# Substitutions in an antibody Fv against a DUF4258 protein

The target is a bacterial DUF4258 domain-containing protein, and the binder is an antibody Fv with a heavy chain (HC) and a light chain (LC). All structures and effects on binding come from computation, not experiment.

Target sequence: MVLRDQLDIRVHAAQRMLERNISVDDVLVVLNTGATIEEYPDDTPYPSRLTLGWVAERPVHVVWATAVTGRIVVITVYEPDSEEWDNTFRRRRT

Starting design: VH: QVQLQESGPGLVKPSQTLSLTCSFSGFSLKTGGIGVGWIRQPSGKGLEWLAHIEYKDRKFYNPSLKSRLTISKDTSKNQVSLKITSVTAADTAVYFCARIANKEIAFASWGQGTLVTVSS VL: DIQMTQSTSSLSASVGDRVTITCRASQSISKFFNWYQQKPGKAVKLLIYWASNLRSGVPSRFSGSGSGTDYTLTISSLQQEDFATYFCQQVYSLPLTFGQGTKLEIK

In silico complex, binder last:
């Protein structure tokens, strides 16, 4: 269970969230109810994951990692582009 | 079938350490998105969250009790333990363990509880 | 800490009645909110999670609603087995907190 108190939102992610009108609470919903669709084990300083979730009918992608402290680092947040992602937003278009 | 069962001493003297064990089946703490928590209920009163632990040894404690609480797990035995130090009569309660499921953001399955009485 | 207040500690009703139980959070919790049912001698049961999602196996007469600070549990047609104590809970921030409970009794 990911709680409001555990989130460390990187400046880049906060800027994207502001641009897209995505709240911290929206990110919490995605992290708790969404599905991990890609993993990036070679990311530094920590392995990261891409999670797809839904805020009402809006698809939202969150890139995040778990720090050694146990905190959740939110690296980037965006609404997936239907030109780049299929109808499920789980797979990139070929 | 998800099942959880609490075991504890029944009676503890004031100032001693209360040790509780949650034994569970039907799930494992080796899998992400799963945790086990402890909740207590004094007679005729409400529910109080005490602590919970998740699969990568992430531990969470109620701040009002944090100095007295220790939660731990033994993943190979499917057990989670809670210790409460320096008990008083205020610690008399039914103690529950429960499975946390991140998908539900909830205590999804509960044991039946074990009564612990703190008395001289 | 987020306080969860169930304004009614005890409620009397008859089989077939429509029953509403309310819970208020001391601040917005953005639907990070659950309902539980407790009966004597039985394990506590999760009814509703994320304010309005009915848990699998829970009868459809149970429903939840609300957002922000104000949440409700509704039983559309009360059954004999529904006489129990109902607890709300927030899962927005630490410490995780419960309402004090509403006991639903036979009239």
């Amino acid at each position: 269970m990911v709680l409001r108190d555990q989130l460390d939102i990187r400046v880049h992610a906060a800027q994207r969230m502001l641009e897209r009108n995505i709240s911290v609470d929206d990110v919490l919903v995605v992290l708790n109810t969404g599905a991990t669709i890609e993993e990036y084990p070679d990311d530094t300083p920590y392995p990261s994951r891409l999670t797809l979730g839904w805020v009402a009918e809006r698809p939202v992608h969150v890139v995040w990692a778990t720090a050694v402290t146990g905190r959740i680092v939110v690296i980037t947040v965006y609404e997936p582009d239907s030109e780049e992602w299929d109808n499920t937003f789980r797979r990139r278009r070929t | 079938q998800v099942q959880l069962q609490e075991s504890g001493p029944g009676l503890v003297k004031p100032s001693q350490t209360l040790s509780l064990t949650c034994s569970f089946s039907g799930f494992s703490l080796k899998t992400g998105g799963i945790g086990v928590g402890w909740i207590r209920q004094p007679s005729g009163k409400g529910l109080e969250w005490l602590a919970h632990i998740e699969y990568k040894d992430r531990k969470f404690y109620n701040p009002s009790l944090k100095s007295r609480l220790t939660i731990s797990k033994d993943t190979s035995k499917n057990q989670v333990s809670l210790k409460i130090t320096s008990v008083t009569a205020a610690d008399t309660a039914v103690y529950f363990c429960a499975r946390i499921a991140n998908k539900e953001i909830a205590f999804a399955s509960w044991g039946q509880g074990t009564l612990v009485t703190v008395s001289s | 800490d987020i306080q969860m207040t169930q304004s009614t500690s005890s409620l009397s009703a008859s089989v077939g009645d429509r029953v509403t139980i309310t819970c208020r959070a001391s601040q917005s919790i953005s639907k990070f909110f659950n309902w539980y049912q407790q009966k004597p001698g039985k394990a506590v049961k999760l009814l509703i999670y994320w304010a309005s999602n009915l848990r699998s196996g829970v009868p459809s007469r149970f429903s939840g609603s609300g957002s922000g600070t104000d949440y409700t549990l509704t039983i559309s047609s009360l059954q004999q087995e529904d006489f129990a104590t109902y607890f709300c809970q927030q899962v927005y921030s630490l410490p995780l907190t419960f309402g004090q409970g509403t006991k639903l009794e036979i009239k």

Numbering is sequential along each chain and follows no antibody scheme.

The Fv sits over the target's N-terminus and a nearby helix. HC E54 and N102 hydrogen-bond to the backbone of target M1, while HC I100 and I105 pack around that residue. CDR-L3 runs along target L3, R4 and D5, and LC S30, F32 and W50 meet the target helix at D25, L28 and V29. Each variant is compared with the reference, the best design so far, which is initially this one.

## 1. HC K103H + LC S30K

HC K103 grazes target N32 and T33, and LC S30 hydrogen-bonds to target D25. The variant is expected to be a weaker binder. It has no reliable pose, and neither substitution can be blamed individually.

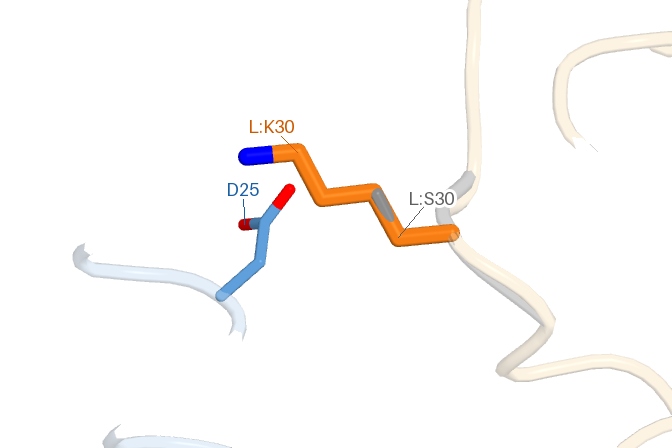
LC S30K overlaid on the reference pose near target D25, with the old side chain gray, the new one orange and target residues blue. Here and below, any dashes link polar atoms that lie close in one sampled model; the description keeps to bonds found in a majority of the models.

## 2. LC Y92R

LC Y92 pairs backbones with target R4, hydrogen-bonds to target D25 and packs against both. Arginine is predicted to weaken binding. Its placement is uncertain, but repulsion from R4 may outweigh any attraction to D25.

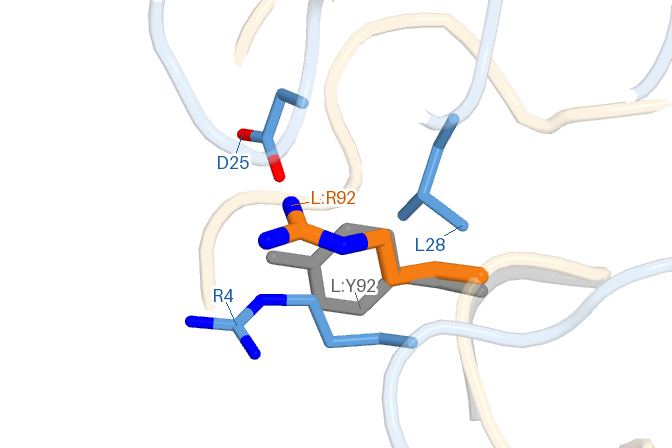
LC Y92R overlaid on the reference pose, with target R4, D25 and L28.

## 3. LC L94S

In CDR-L3, LC L94 rests against target L3 and makes a backbone hydrogen bond to target D5. This variant is expected to be a much stronger binder and becomes the reference. Serine keeps the bond and gives up the packing. No new contact explains the gain, though a polar residue may be more comfortable beside charged D5.

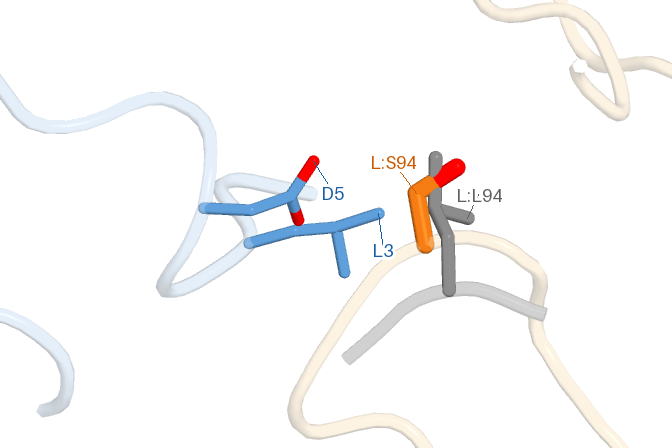
LC L94S beside target L3 and D5.

## 4. HC F60W + LC S94F

HC F60 lies against target Q6, and LC S94 holds the backbone bond to target D5. The prediction is a much weaker binder. No dependable pose emerges. Either larger ring could crowd the target's N-terminal segment.

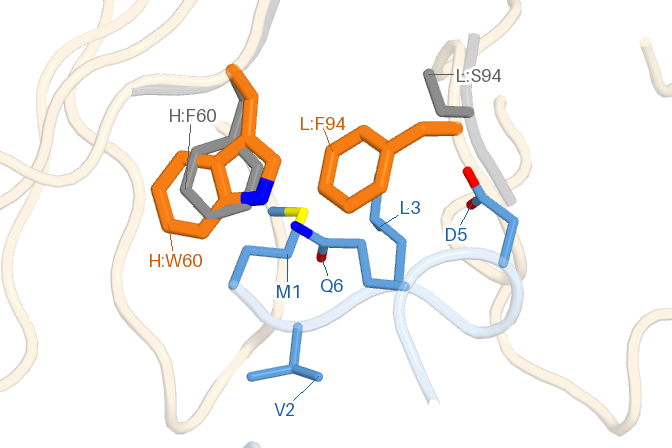
HC F60W + LC S94F overlaid on the reference pose, with target L3, D5 and Q6.

## 5. LC Y92W

In the reference, LC Y92 touches target L28 as well as R4 and D25. With tryptophan, a much weaker binder is expected. Its packing and backbone pairing persist, but the D25 hydrogen bond disappears, and LC F32 trades target V29 for D25. The tyrosine hydroxyl probably matters more than ring area.

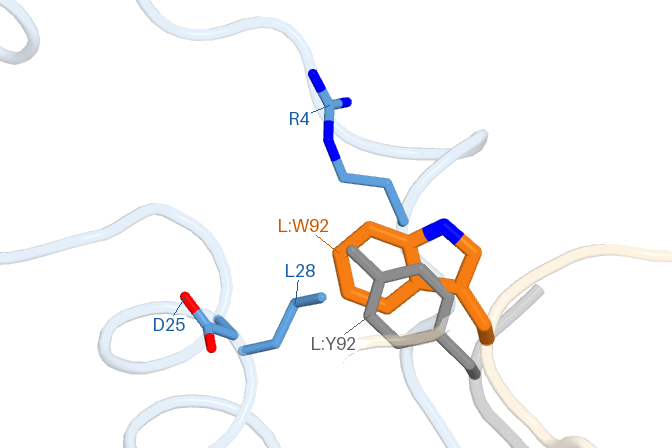
LC Y92W among target R4, D25 and L28.

## 6. LC S93D

LC S93 hydrogen-bonds to target D5. Aspartate is expected to make a weaker binder. It contacts D5 and bonds to its backbone, but brings like charges together, and LC S94 loses its own bond to D5. Repulsion is the likely cost.

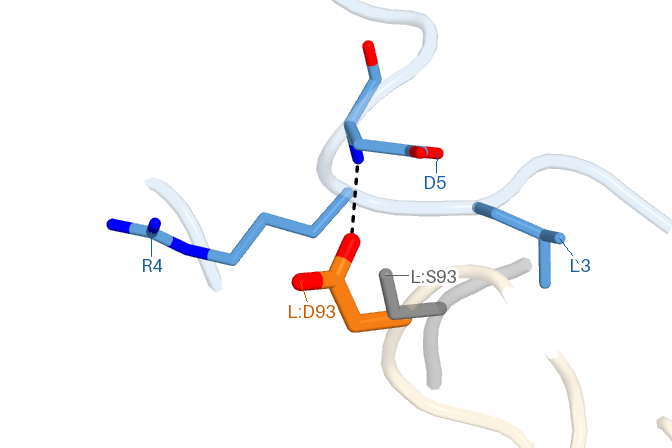
LC S93D with target L3, R4 and D5.

## 7. HC R58K

HC R58, in CDR-H2, now only brushes target M1, V2, W64 and I72. Predicted binding is about the same, so the reference stays. Lysine lightly touches target M1, Q6 and I72, while LC V91 loses its packing against M1. Such a loosely engaged position seems to accept either basic residue.

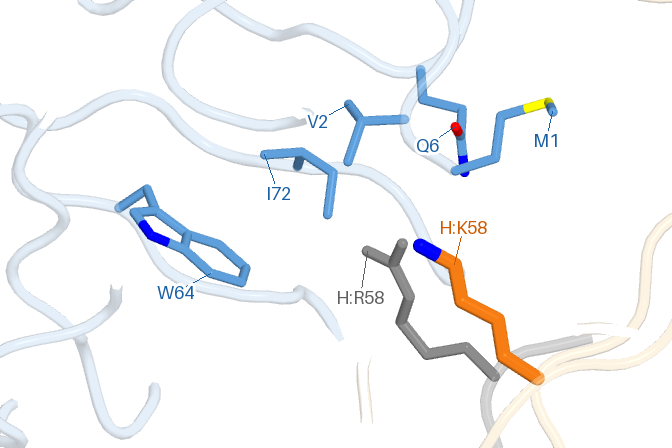
HC R58K near target M1, V2, Q6, W64 and I72.

## 8. LC L96D

LC L96 nestles against target M1 and L3. A much weaker binder is expected. The pose is unresolved, but burying a carboxylate between these hydrophobic side chains would probably strip away its water without offering a polar partner.

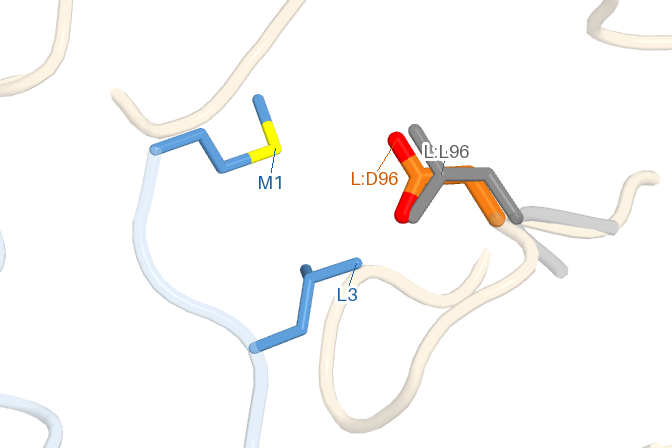
LC L96D overlaid on the reference pose, with target M1 and L3.

## 9. HC K103N + LC V91M

HC K103 skims target N32 and T33, while LC V91 contacts target M1. The variant is expected to bind comparably and is not carried forward. Methionine still packs against M1 and asparagine grazes N32, so the pair appears to preserve the existing roles.

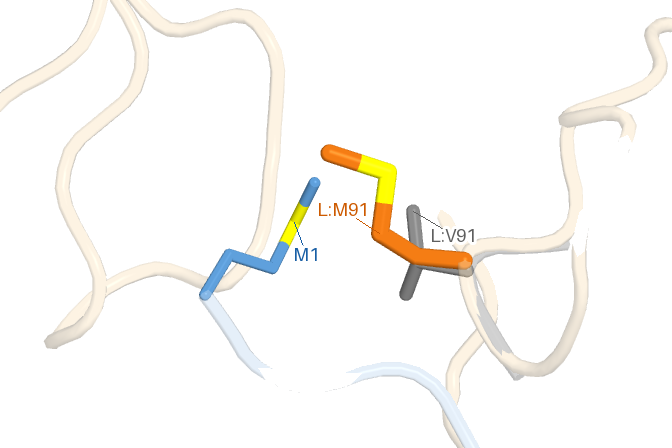
LC V91M beside target M1.

## 10. LC Y92D

Aspartate replaces the tyrosine that spans target R4, D25 and L28. The result is predicted to be a much weaker binder. LC D92 keeps the backbone pairing and forms a salt bridge with R4, and CDR-H2 gains contacts. However, the ring's packing and D25 bond vanish, as does LC S30's packing against D25. An acid probably suits the neighborhood of D25 poorly.

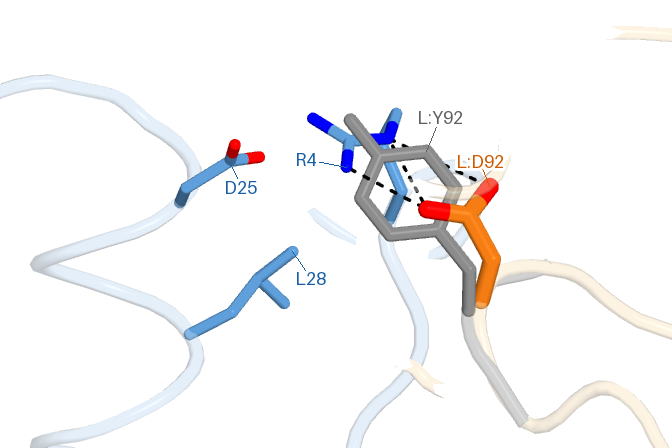
LC Y92D with target R4, D25 and L28.

## 11. LC S94I + L96Y

LC S94 has its backbone bond to target D5, and LC L96 meets target M1 and L3. Together the substitutions are expected to give a much weaker binder. Without a trustworthy pose, a hydrophobic residue beside D5 and crowding near M1 both remain possible causes.

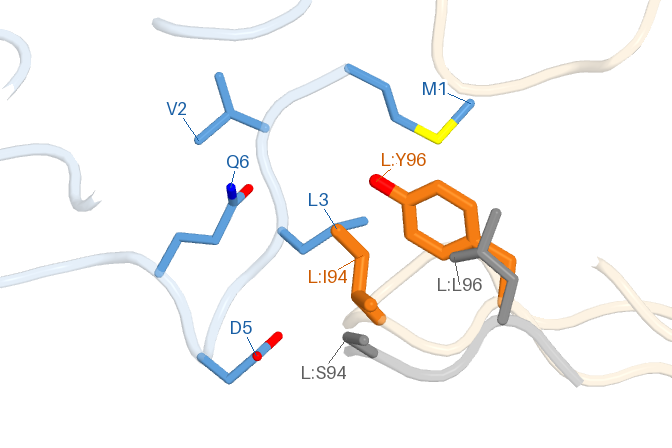
LC S94I + L96Y overlaid on the reference pose, with target M1, L3 and D5.

## 12. LC S94K

LC S94 engages the target through its backbone bond to D5. Lysine leaves expected binding essentially unchanged, and serine is retained. Lysine keeps that bond, packs against target L3 and D5, and adds a salt bridge to D5. Since this long residue matches serine where leucine does not, polarity seems more important here than size.

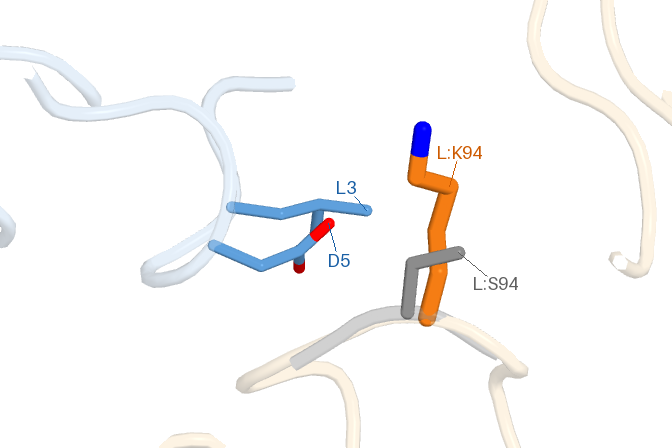
LC S94K beside target L3 and D5.

## 13. LC F32I

In CDR-L1, LC F32 covers target L28 and V29. The isoleucine variant is expected to be a much weaker binder. It reaches only L28, suggesting that this hydrophobic helix face needs the breadth of a ring.

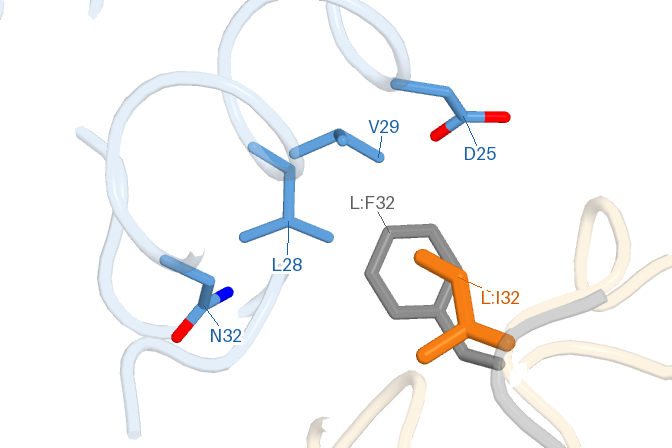
LC F32I facing target D25, L28, V29 and N32.

## 14. LC Y92Q

LC Y92 bonds to target R4 and D25 and leans on target L28. Glutamine is predicted to bind about equally well, so tyrosine stays. The backbone pairing and D25 bond survive, and HC H52 and E54 gain contacts with target M1. Across the variants at this position, a neutral hydrogen-bond partner for D25 seems to matter most.

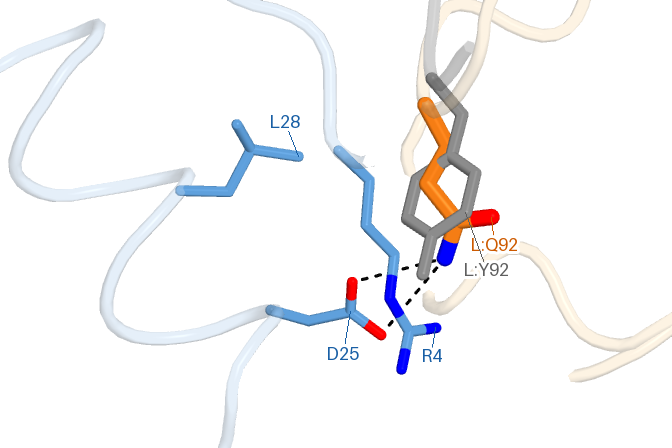
LC Y92Q with target R4, D25 and L28.

## 15. HC A106M

HC A106, in CDR-H3, makes only glancing contact with target M1. Methionine yields what is expected to be a much weaker binder. It finds no stable target contact, the pose moves, and M1 loses its bond to HC N102 and its packing with LC V91. The extra bulk probably distorts the pocket around M1.

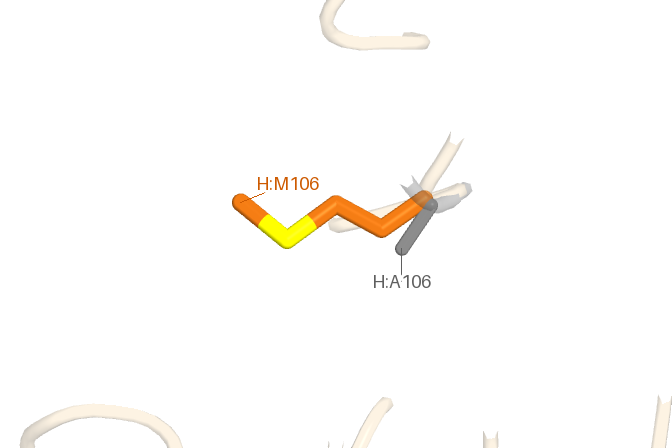
HC A106M, with the old binder overlaid on the new pose and no target residue close enough to draw.

## 16. HC I105E

HC I105 fits against target M1, N32 and T33. Much weaker binding is predicted with glutamate. The complex cannot be placed with confidence, but a charge is probably a poor replacement for a hydrophobic wall beside M1.

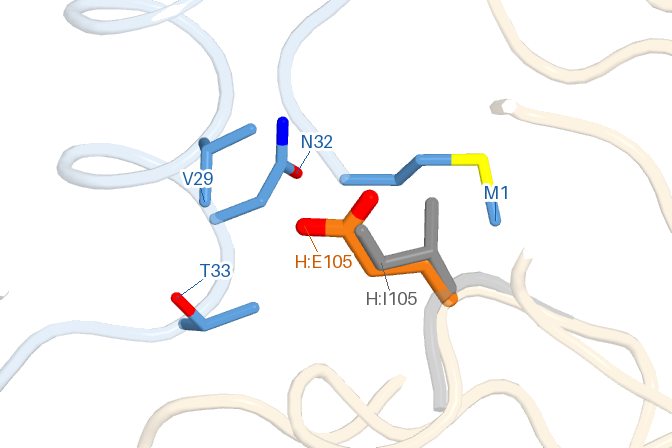
HC I105E overlaid on the reference pose, with target M1, V29, N32 and T33.

## 17. HC G32E + F60L

HC G32, in CDR-H1, has no lasting target contact, and HC F60 rests on target Q6. This variant is expected to be a much stronger binder and becomes the reference. Glutamate hydrogen-bonds to target T36, while leucine contacts target L3 as well as Q6. The wider footprint, a better fit at position 60, or both may be responsible.

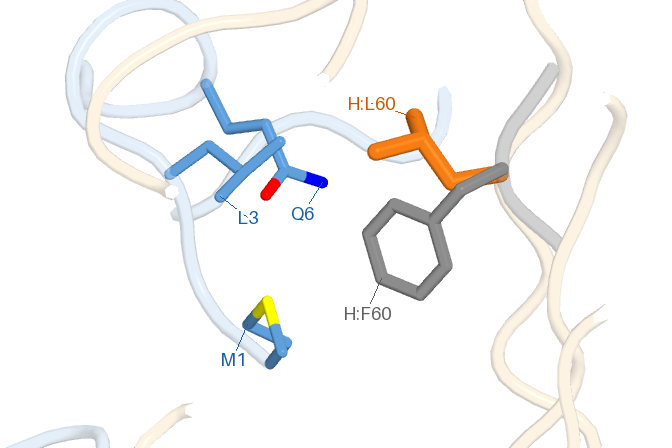
HC F60L with target M1, L3 and Q6.

## 18. HC K56D

HC K56, in CDR-H2, makes no consistent contact with the target. Aspartate is expected to give a stronger binder and is kept. It forms a salt bridge with target R49, and HC Y55 gains a hydrogen bond to the same arginine, although LC L96 loses its packing against target M1. Reversing the charge likely lets this loop engage R49.

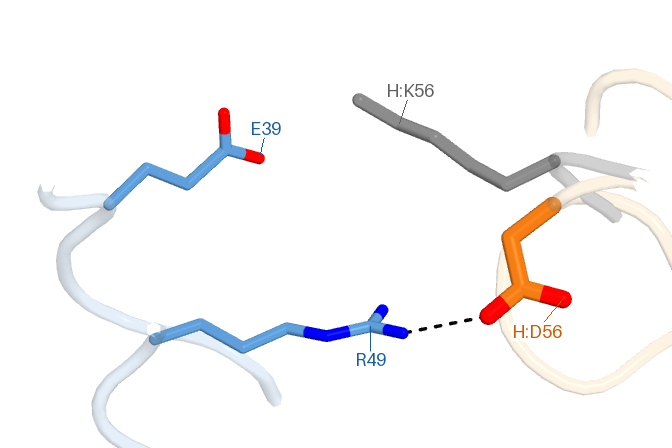
HC K56D near target E39 and R49.

## The best design and what the target favors

Variant 18 ranks highest and is expected to be a much stronger binder than the starting design. It carries HC G32E + K56D + F60L and LC L94S.

Final design: VH: QVQLQESGPGLVKPSQTLSLTCSFSGFSLKTEGIGVGWIRQPSGKGLEWLAHIEYDDRKLYNPSLKSRLTISKDTSKNQVSLKITSVTAADTAVYFCARIANKEIAFASWGQGTLVTVSS VL: DIQMTQSTSSLSASVGDRVTITCRASQSISKFFNWYQQKPGKAVKLLIYWASNLRSGVPSRFSGSGSGTDYTLTISSLQQEDFATYFCQQVYSSPLTFGQGTKLEIK

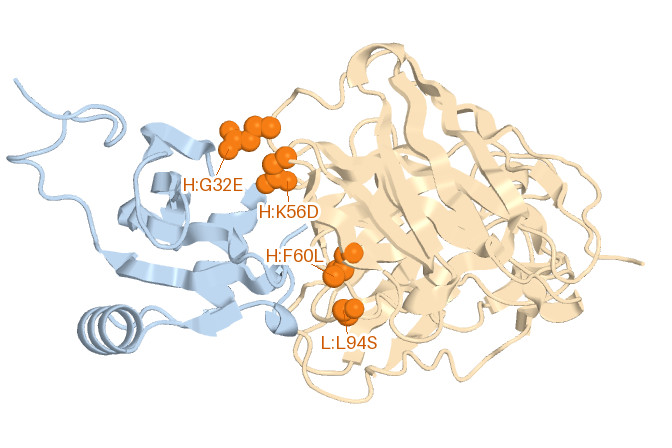
The whole final complex, with the target pale blue, the binder pale orange and side chains that differ from the start as orange spheres.

The predictions favor a hydrophobic enclosure for target M1 and L3, built from HC I100 and I105 and LC V91 and L96, with HC E54, R58 and N102 bonding to the M1 backbone. Along the target helix, they favor a broad ring at LC 32 over L28 and V29, and tyrosine or glutamine at LC 92 to bond with D25. Beside target D5, they prefer serine at LC 93 and a polar residue, serine or lysine, at LC 94.

On the target's strands, the predictions favor an acid at HC 56 facing R49. Glutamate at HC 32, reaching target T36, is supported only together with leucine at HC 60. They argue against acids at LC 92, 93 and 96 or HC 105, arginine or tryptophan at LC 92, leucine at LC 94, and added bulk at HC 106.